# A nanobody against a Serratia winged helix-turn-helix protein

A glutamate on a strand, followed by a loop holding more glutamates, gave this site a distinctly acidic edge. The target was a winged helix-turn-helix domain-containing protein from Serratia, possibly just one domain of it, and the binder was a nanobody. All structures and outcomes here were computed, and none was measured in an assay.

Target sequence: MRFLINNRIIFDEDNSTLELAEENLEPVTLTTIANRLLALLVKNNGILISRDFIFSTVWDDHGKTASNSNLNNYIASLRRTFAGLGENEILVTVPRQGFMFTADSIHSVADNMTQDESVPAAPLPVRRRCDAILPKEGANKFLI

Starting nanobody: EVQLVESGGGLVQAGGSLRLSCVASGITVRNALLAWYRQPPGNERDWVATITKRITGYADSVKGRFTVSRDNAKNTLYLQMNSLEPEDTATYYCWDNANKIWGQGTLVTVSS

Backbone model:
Amino acid sequence: MRFLINNRIIFDEDNSTLELAEENLEPVTLTTIANRLLALLVKNNGILISRDFIFSTVWDDHGKTASNSNLNNYIASLRRTFAGLGENEILVTVPRQGFMFTADSIHSVADNMTQDESVPAAPLPVRRRCDAILPKEGANKFLI
Amino acid sequence: EVQLVESGGGLVQAGGSLRLSCVASGITVRNALLAWYRQPPGNERDWVATITKRITGYADSVKGRFTVSRDNAKNTLYLQMNSLEPEDTATYYCWDNANKIWGQGTLVTVSS
């Protein structure tokens, strides 16, 4: 899944990347554990997630174990990554309890494959003219 | 000065279609993060759809029925709305993320 965070950061869970939505910079690649941790937090935006639930979901369910020190290190790493992308207070620690992701908005998004209506911008030599000229209203909704 | 002007709203029967337009000036829509929001009567403004050069996104309530697109030559953002339902009744707004600018809105009313 892909998420647009605060209309600023694109999180790609499938490719384990973070990148800016409106700038042409190289994506930041996350480790497998950091990616799982971030996905859990993002999917539960605004909800305090306990340390025990994090251990269960991110490590135990994948046949691994972790310490509080491991979790603290991954949280610190995610904080640094988000700070480098301009989000300094997006991940909140509640002492002795857990962590909460605090984005103002999180939107599910997909790669843009076919969203320009203008033919002059990039005319294709494909034989889809009847679809492109007189498309049924439902044709684009499947492609997203 | 950045300006966004919505049009294409109106009254439509349930099951019908409308296409909204948002004409931009002072920005170039080709590379912008642009979005549609809607405000139902007496409620807060809700996200509908987002488009950038690389991504599109839709609220769950409109997926498969609405399509966001742009025409770079006309500097215009579109929202194609199909299979309209009374719950889609709202004022629809265009949003430019970089400048934090709203359009004036266009009213869509879906009758049963």

Numbering runs sequentially along each chain rather than by an antibody scheme. Each trial changed the working design, the best so far, and was compared with it.

## Trial 1: T52P

Binder T52, in CDR2, made a backbone hydrogen bond to target N112. Proline made predicted binding much weaker, and no reliable pose emerged. Because proline lacks an amide hydrogen and restricts the backbone, it probably disrupted this loop.

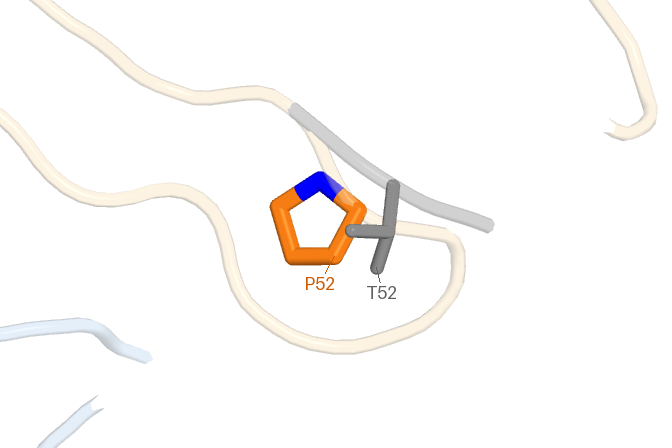
T52P overlaid on the earlier pose, with the old side chain gray, the new one orange and no target residue (blue elsewhere) near enough to draw. These views use one predicted model apiece and draw its polar contacts as dashes; some don't hold up in repeat predictions, and the text doesn't count them.

## Trial 2: L33E

In CDR1, L33 rested against target L4, N7 and E22, with a backbone hydrogen bond to E22. Predicted binding was far weaker with glutamate. The complex could not be modelled confidently, perhaps because a negative charge suited neither nonpolar L4 nor acidic E22.

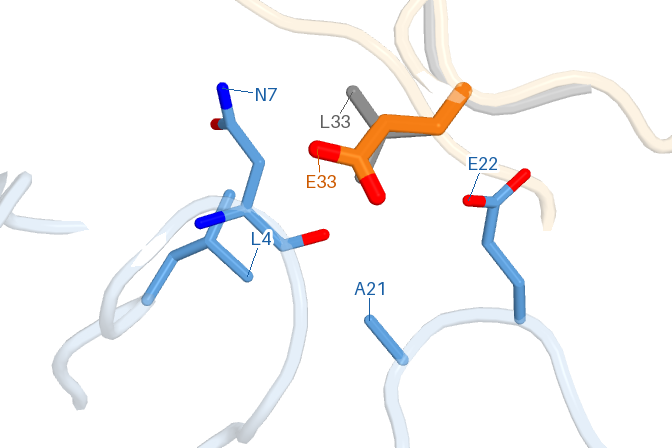
L33E overlaid on the earlier pose, near target L4, N7, A21 and E22.

## Trial 3: I51H

CDR2 residue I51 lay against target Q115. Histidine left predicted binding about the same, so isoleucine stayed. The pose shifted, H51 only grazed target N112, and binder T56 stopped packing there. The Q115 contact seemed dispensable.

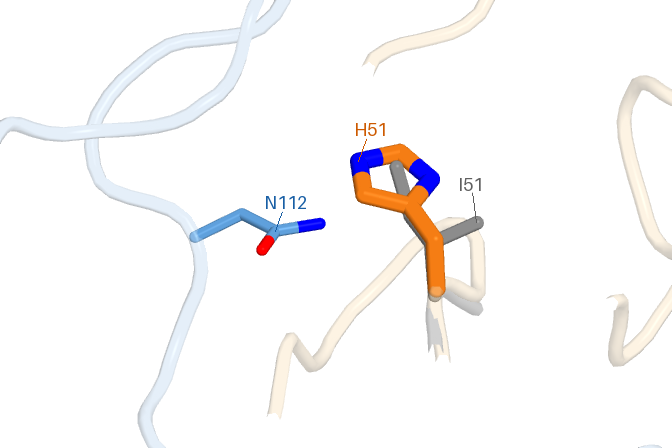
I51H near target N112, with the old binder overlaid on the new pose.

## Trial 4: N97S

N97, in CDR3, pressed against target N7 and hydrogen-bonded to its backbone and to E22. With serine, predicted binding became much weaker. S97 kept the N7 bond, and binder W95 gained contact with N7, but both S97 and binder L33 lacked their bonds to E22, and T56's packing on N112 was lost. Serine was probably too short to bridge N7 and E22.

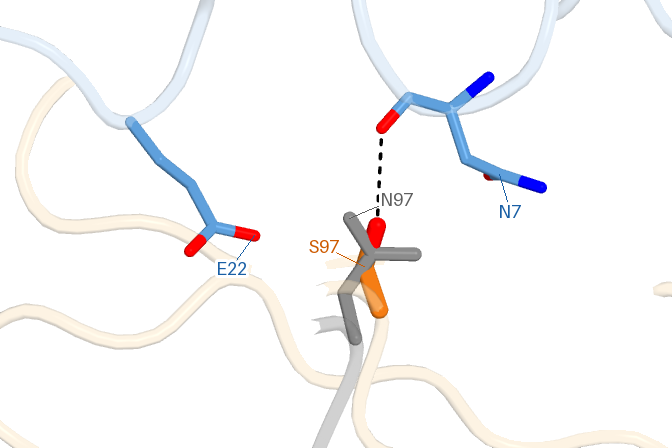
N97S beside target N7 and E22.

## Trial 5: T50I

Binder T50, in CDR2, only brushed target L4 and H107. Isoleucine gave far weaker predicted binding. Yet both I50 and binder I55 now packed against L4, so the contacts did not explain the loss.

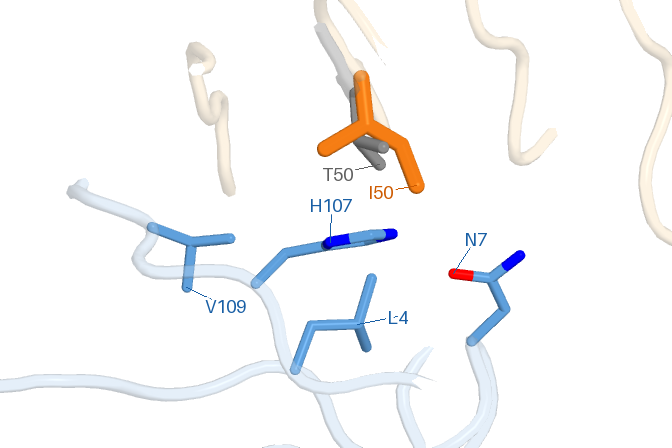
T50I beside target L4, N7, H107 and V109.

## Trial 6: N97H

Histidine replaced the binder asparagine that linked target N7 and E22. Predicted binding was much weaker, with no dependable pose. Histidine can donate hydrogen bonds, but its ring likely could not match the amide's geometry.

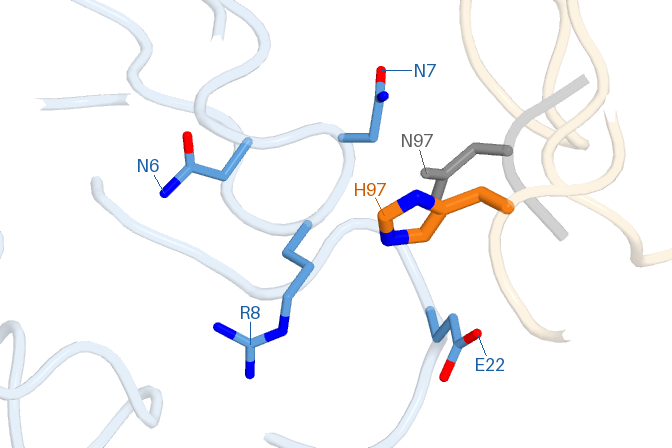
N97H beside target N6, N7, R8 and E22.

## Trial 7: R54F

From CDR2, R54 formed a salt bridge with target E19, hydrogen-bonded to the backbone of L20 and A21, and paired backbone to backbone with N112. Phenylalanine left predicted binding far weaker. In a shifted pose, F54 kept the N112 bond and touched target R128, while binder Y78 met E117. These contacts apparently could not replace the lost salt bridge and side-chain hydrogen bonds.

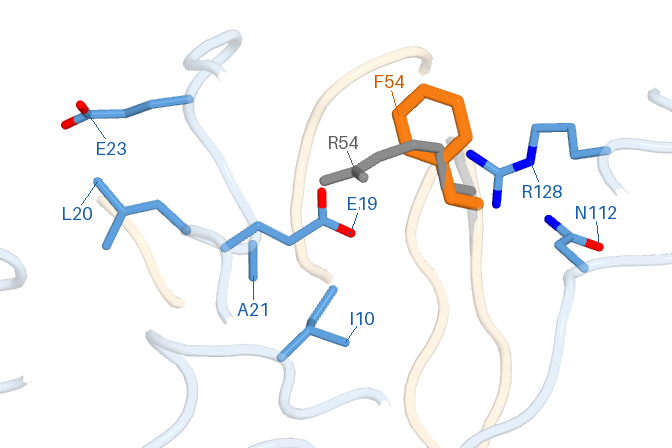
R54F among target I10, E19, L20, A21, E23, N112 and R128.

## Trial 8: N97Y

Tyrosine was next to take the binder's place between target N7 and E22. Much weaker predicted binding followed, and the pose was uncertain. With smaller and larger replacements both faring poorly, asparagine's size and bonding pattern seemed to matter together.

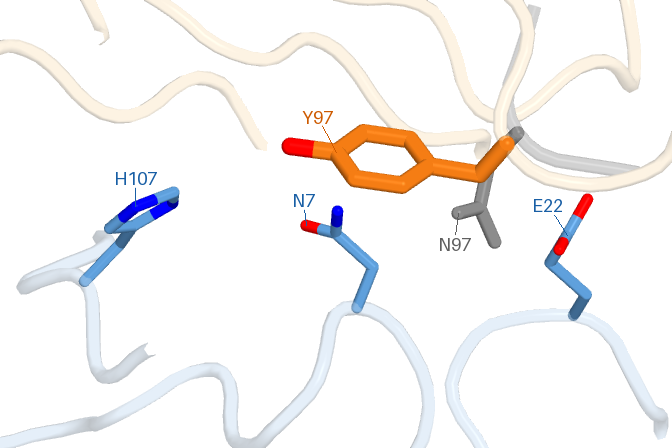
N97Y overlaid on the earlier pose, near target N7, E22 and H107.

## Trial 9: R54Y

This edit exchanged the binder arginine paired with target E19 for tyrosine. Predicted binding came out far weaker, and no convincing pose was found. A hydroxyl on a neutral ring was presumably no substitute for a positive charge.

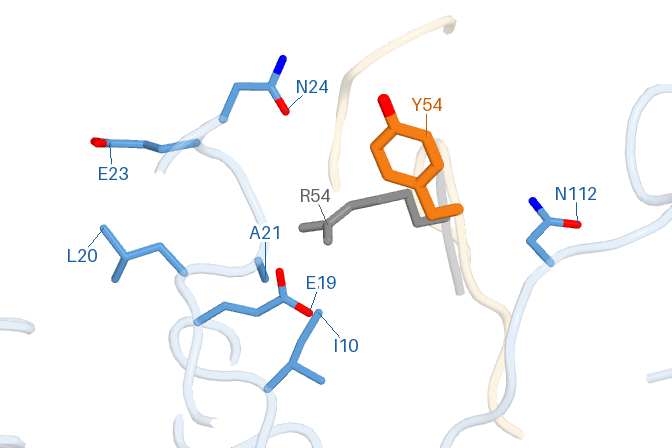
R54Y overlaid on the earlier pose, near target E19, L20, A21 and E23.

## Trial 10: I55V

I55, in CDR2, sat on a nonpolar patch formed by target I10, V109 and A110. Valine made predicted binding stronger and entered the working design. It kept the same partners, while binder R54 gained a hydrogen bond to the backbone of target E23 and T56 lost its packing on N112. Removing a methyl group may have let the loop settle more comfortably.

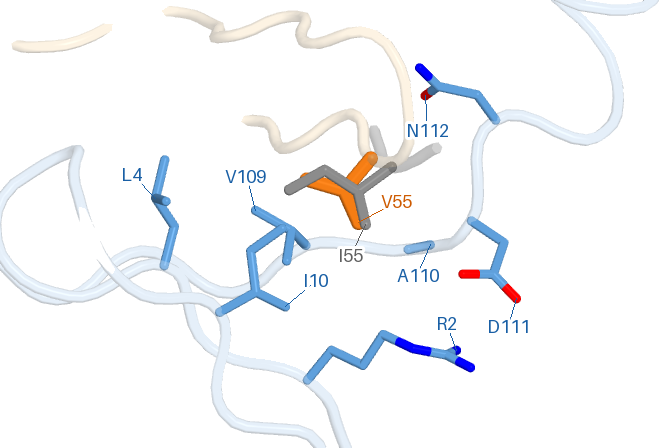
I55V beside target I10, V109, A110 and their neighbors.

## Trial 11: I51L

By now, binder I51 only skimmed target N112 and Q115. Predicted binding was essentially unchanged with leucine, which was not kept. The pose moved and L51 just reached N112, again suggesting a peripheral side chain.

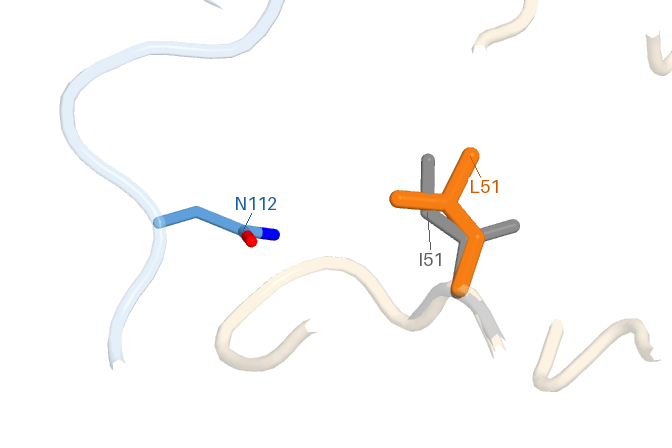
I51L near target N112, with the old binder overlaid on the new pose.

## Trial 12: R54K

Binder R54 now held the salt bridge with target E19, packed against A21, and bonded to the backbone of L20, A21, E23 and N112. Predicted binding was stronger with lysine, and the working design became I55V/R54K.

K54 gave up A21 but kept the other bonds and packed against I10 and E19. Binder K53 and T56 lost hydrogen bonds to N112, while T56 regained its packing there and binder N72 met target D116. Lysine's slimmer tip probably fitted better while still supplying the charge.

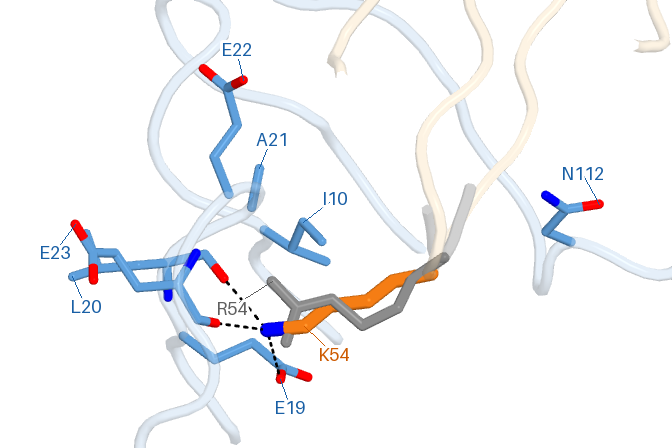
R54K among target I10, E19, L20, A21, E22, E23 and N112.

## Trial 13: K54E

Glutamate reversed the charge of the binder lysine facing target E19 and the backbone of L20 and E23. The result was much weaker predicted binding and no trustworthy pose. Repulsion from the acidic edge was the likely cause.

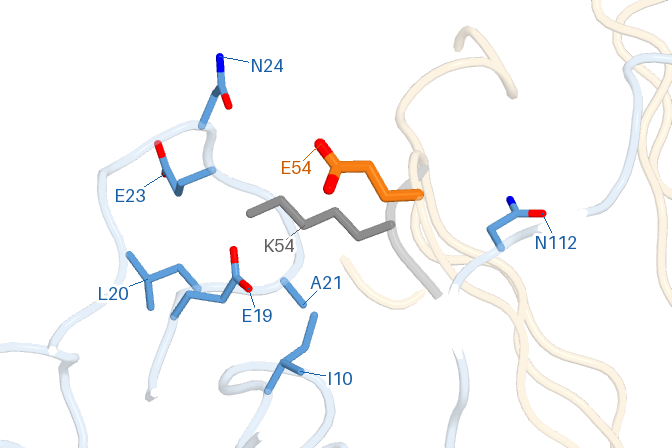
K54E overlaid on the earlier pose, near target I10, E19, L20 and E23.

## Trial 14: V55H

Binder V55 occupied the patch of target I10, V109 and A110. With histidine there, predicted binding was far weaker. H55 touched the same residues, but the pose shifted. Binder K54 lost its I10 contact and L20 bond, and framework R19 lost a salt bridge with target E117. The larger, polar ring probably displaced its neighbors.

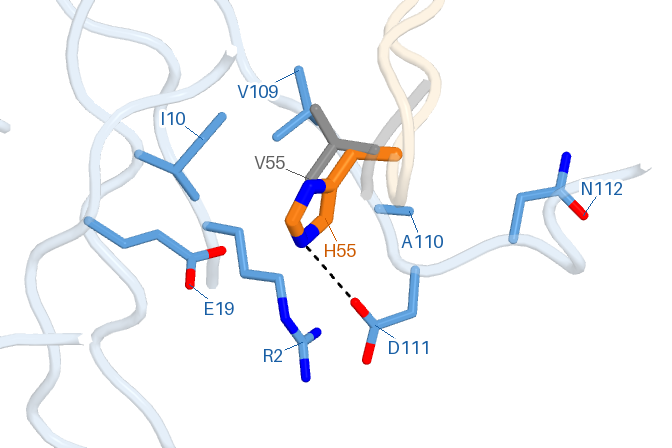
V55H near target I10, E19, V109 and A110, with the old binder overlaid on the new pose.

## Trial 15: I51P

Binder I51 was making only glancing contact with target N112 and T114. Proline produced much weaker predicted binding. The nanobody took a different pose, with P51 just grazing target E22. Since histidine and leucine were tolerated, backbone distortion was the likely explanation.

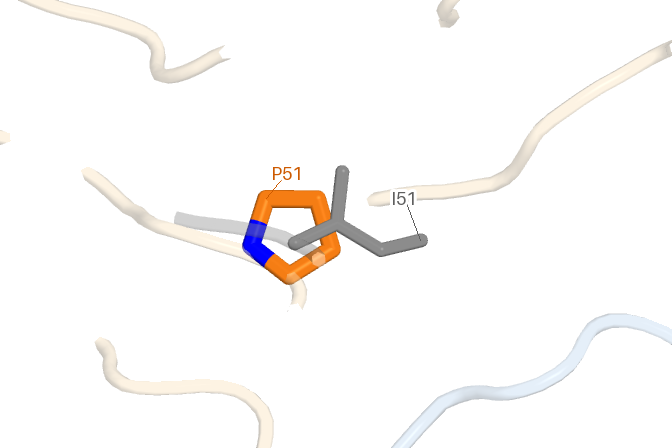
I51P with the old binder overlaid on the new pose and no target residue near enough to draw.

## Trial 16: T56N

T56, in CDR2, paired backbone to backbone with target A110 and leaned on N112. Asparagine weakened predicted binding. N56 kept the A110 bond, and both it and binder K53 gained hydrogen bonds to N112. However, the pose shifted, and framework R19, S69 and R70 lost their bonds to target E117, which may have outweighed the local gain.

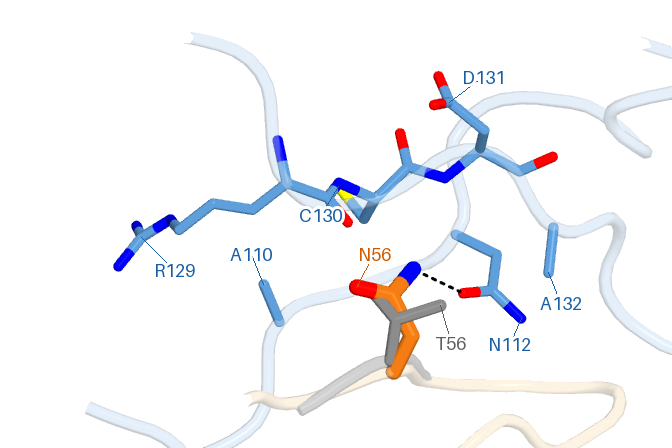
T56N near target A110, N112 and R129 to A132, with the old binder overlaid on the new pose.

## Trial 17: T50L

Leucine replaced the binder threonine that lightly touched target L4 and H107. Predicted binding hardly changed, so threonine remained. In a shifted pose, L50 packed against L4, H107 and V109, and binder I51 against N112. Leucine branches farther from the backbone than isoleucine, which may explain why it was tolerated, but its extra contacts brought no benefit.

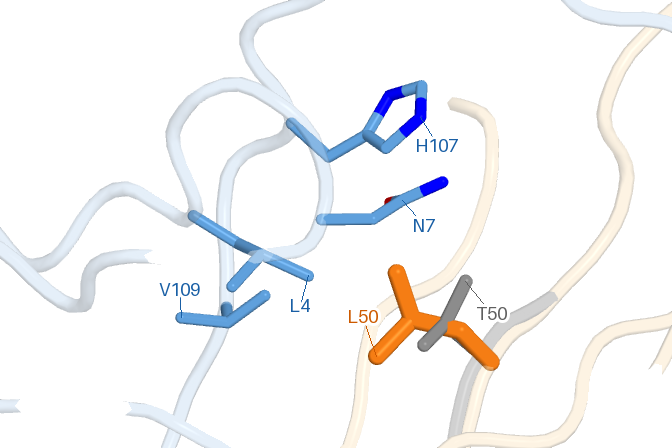
T50L near target L4, N7, H107 and V109, with the old binder overlaid on the new pose.

## The resulting design

The best design overall was I55V/R54K. Its predicted binding was far stronger than the starting nanobody's, and its interface was modelled with confidence.

Final nanobody: EVQLVESGGGLVQAGGSLRLSCVASGITVRNALLAWYRQPPGNERDWVATITKKVTGYADSVKGRFTVSRDNAKNTLYLQMNSLEPEDTATYYCWDNANKIWGQGTLVTVSS

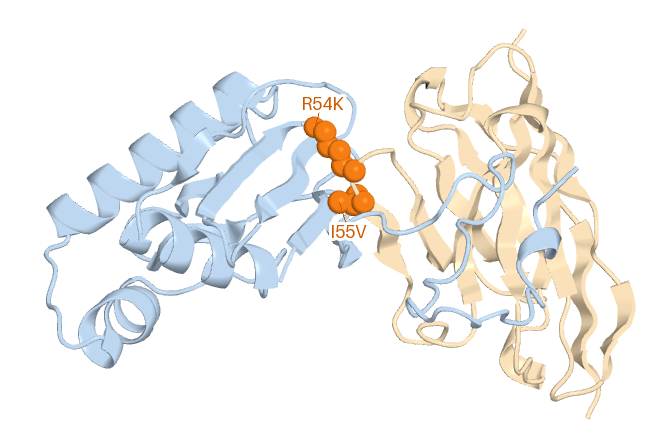
The final complex, with the target pale blue, the binder pale orange and the side chains changed from the start as orange spheres.

## What this target wants from a binder

The predictions favored a positive, flexible side chain at binder position 54, preferably lysine, to meet target E19 and the nearby backbone. Beside it, position 55 did best with a small nonpolar valine on target I10, V109 and A110. Asparagine was preferred at 97, bridging target N7 and E22, with leucine at 33 against L4, N7 and E22.

Threonines at 52 and 56 supplied backbone bonds to target N112 and A110. Binder W47 lay against target H107, and framework R19, S69 to N72 and Y78 met target D116 to S118, although none of these framework positions was edited.

The predictions disfavored acids at binder positions 33 and 54, rings at 54, 55 and 97, serine at 97, proline at 51 and 52, isoleucine at 50 and asparagine at 56. Added contacts were no guarantee of stronger predicted binding, and both gains came from slightly smaller side chains that preserved the original chemistry.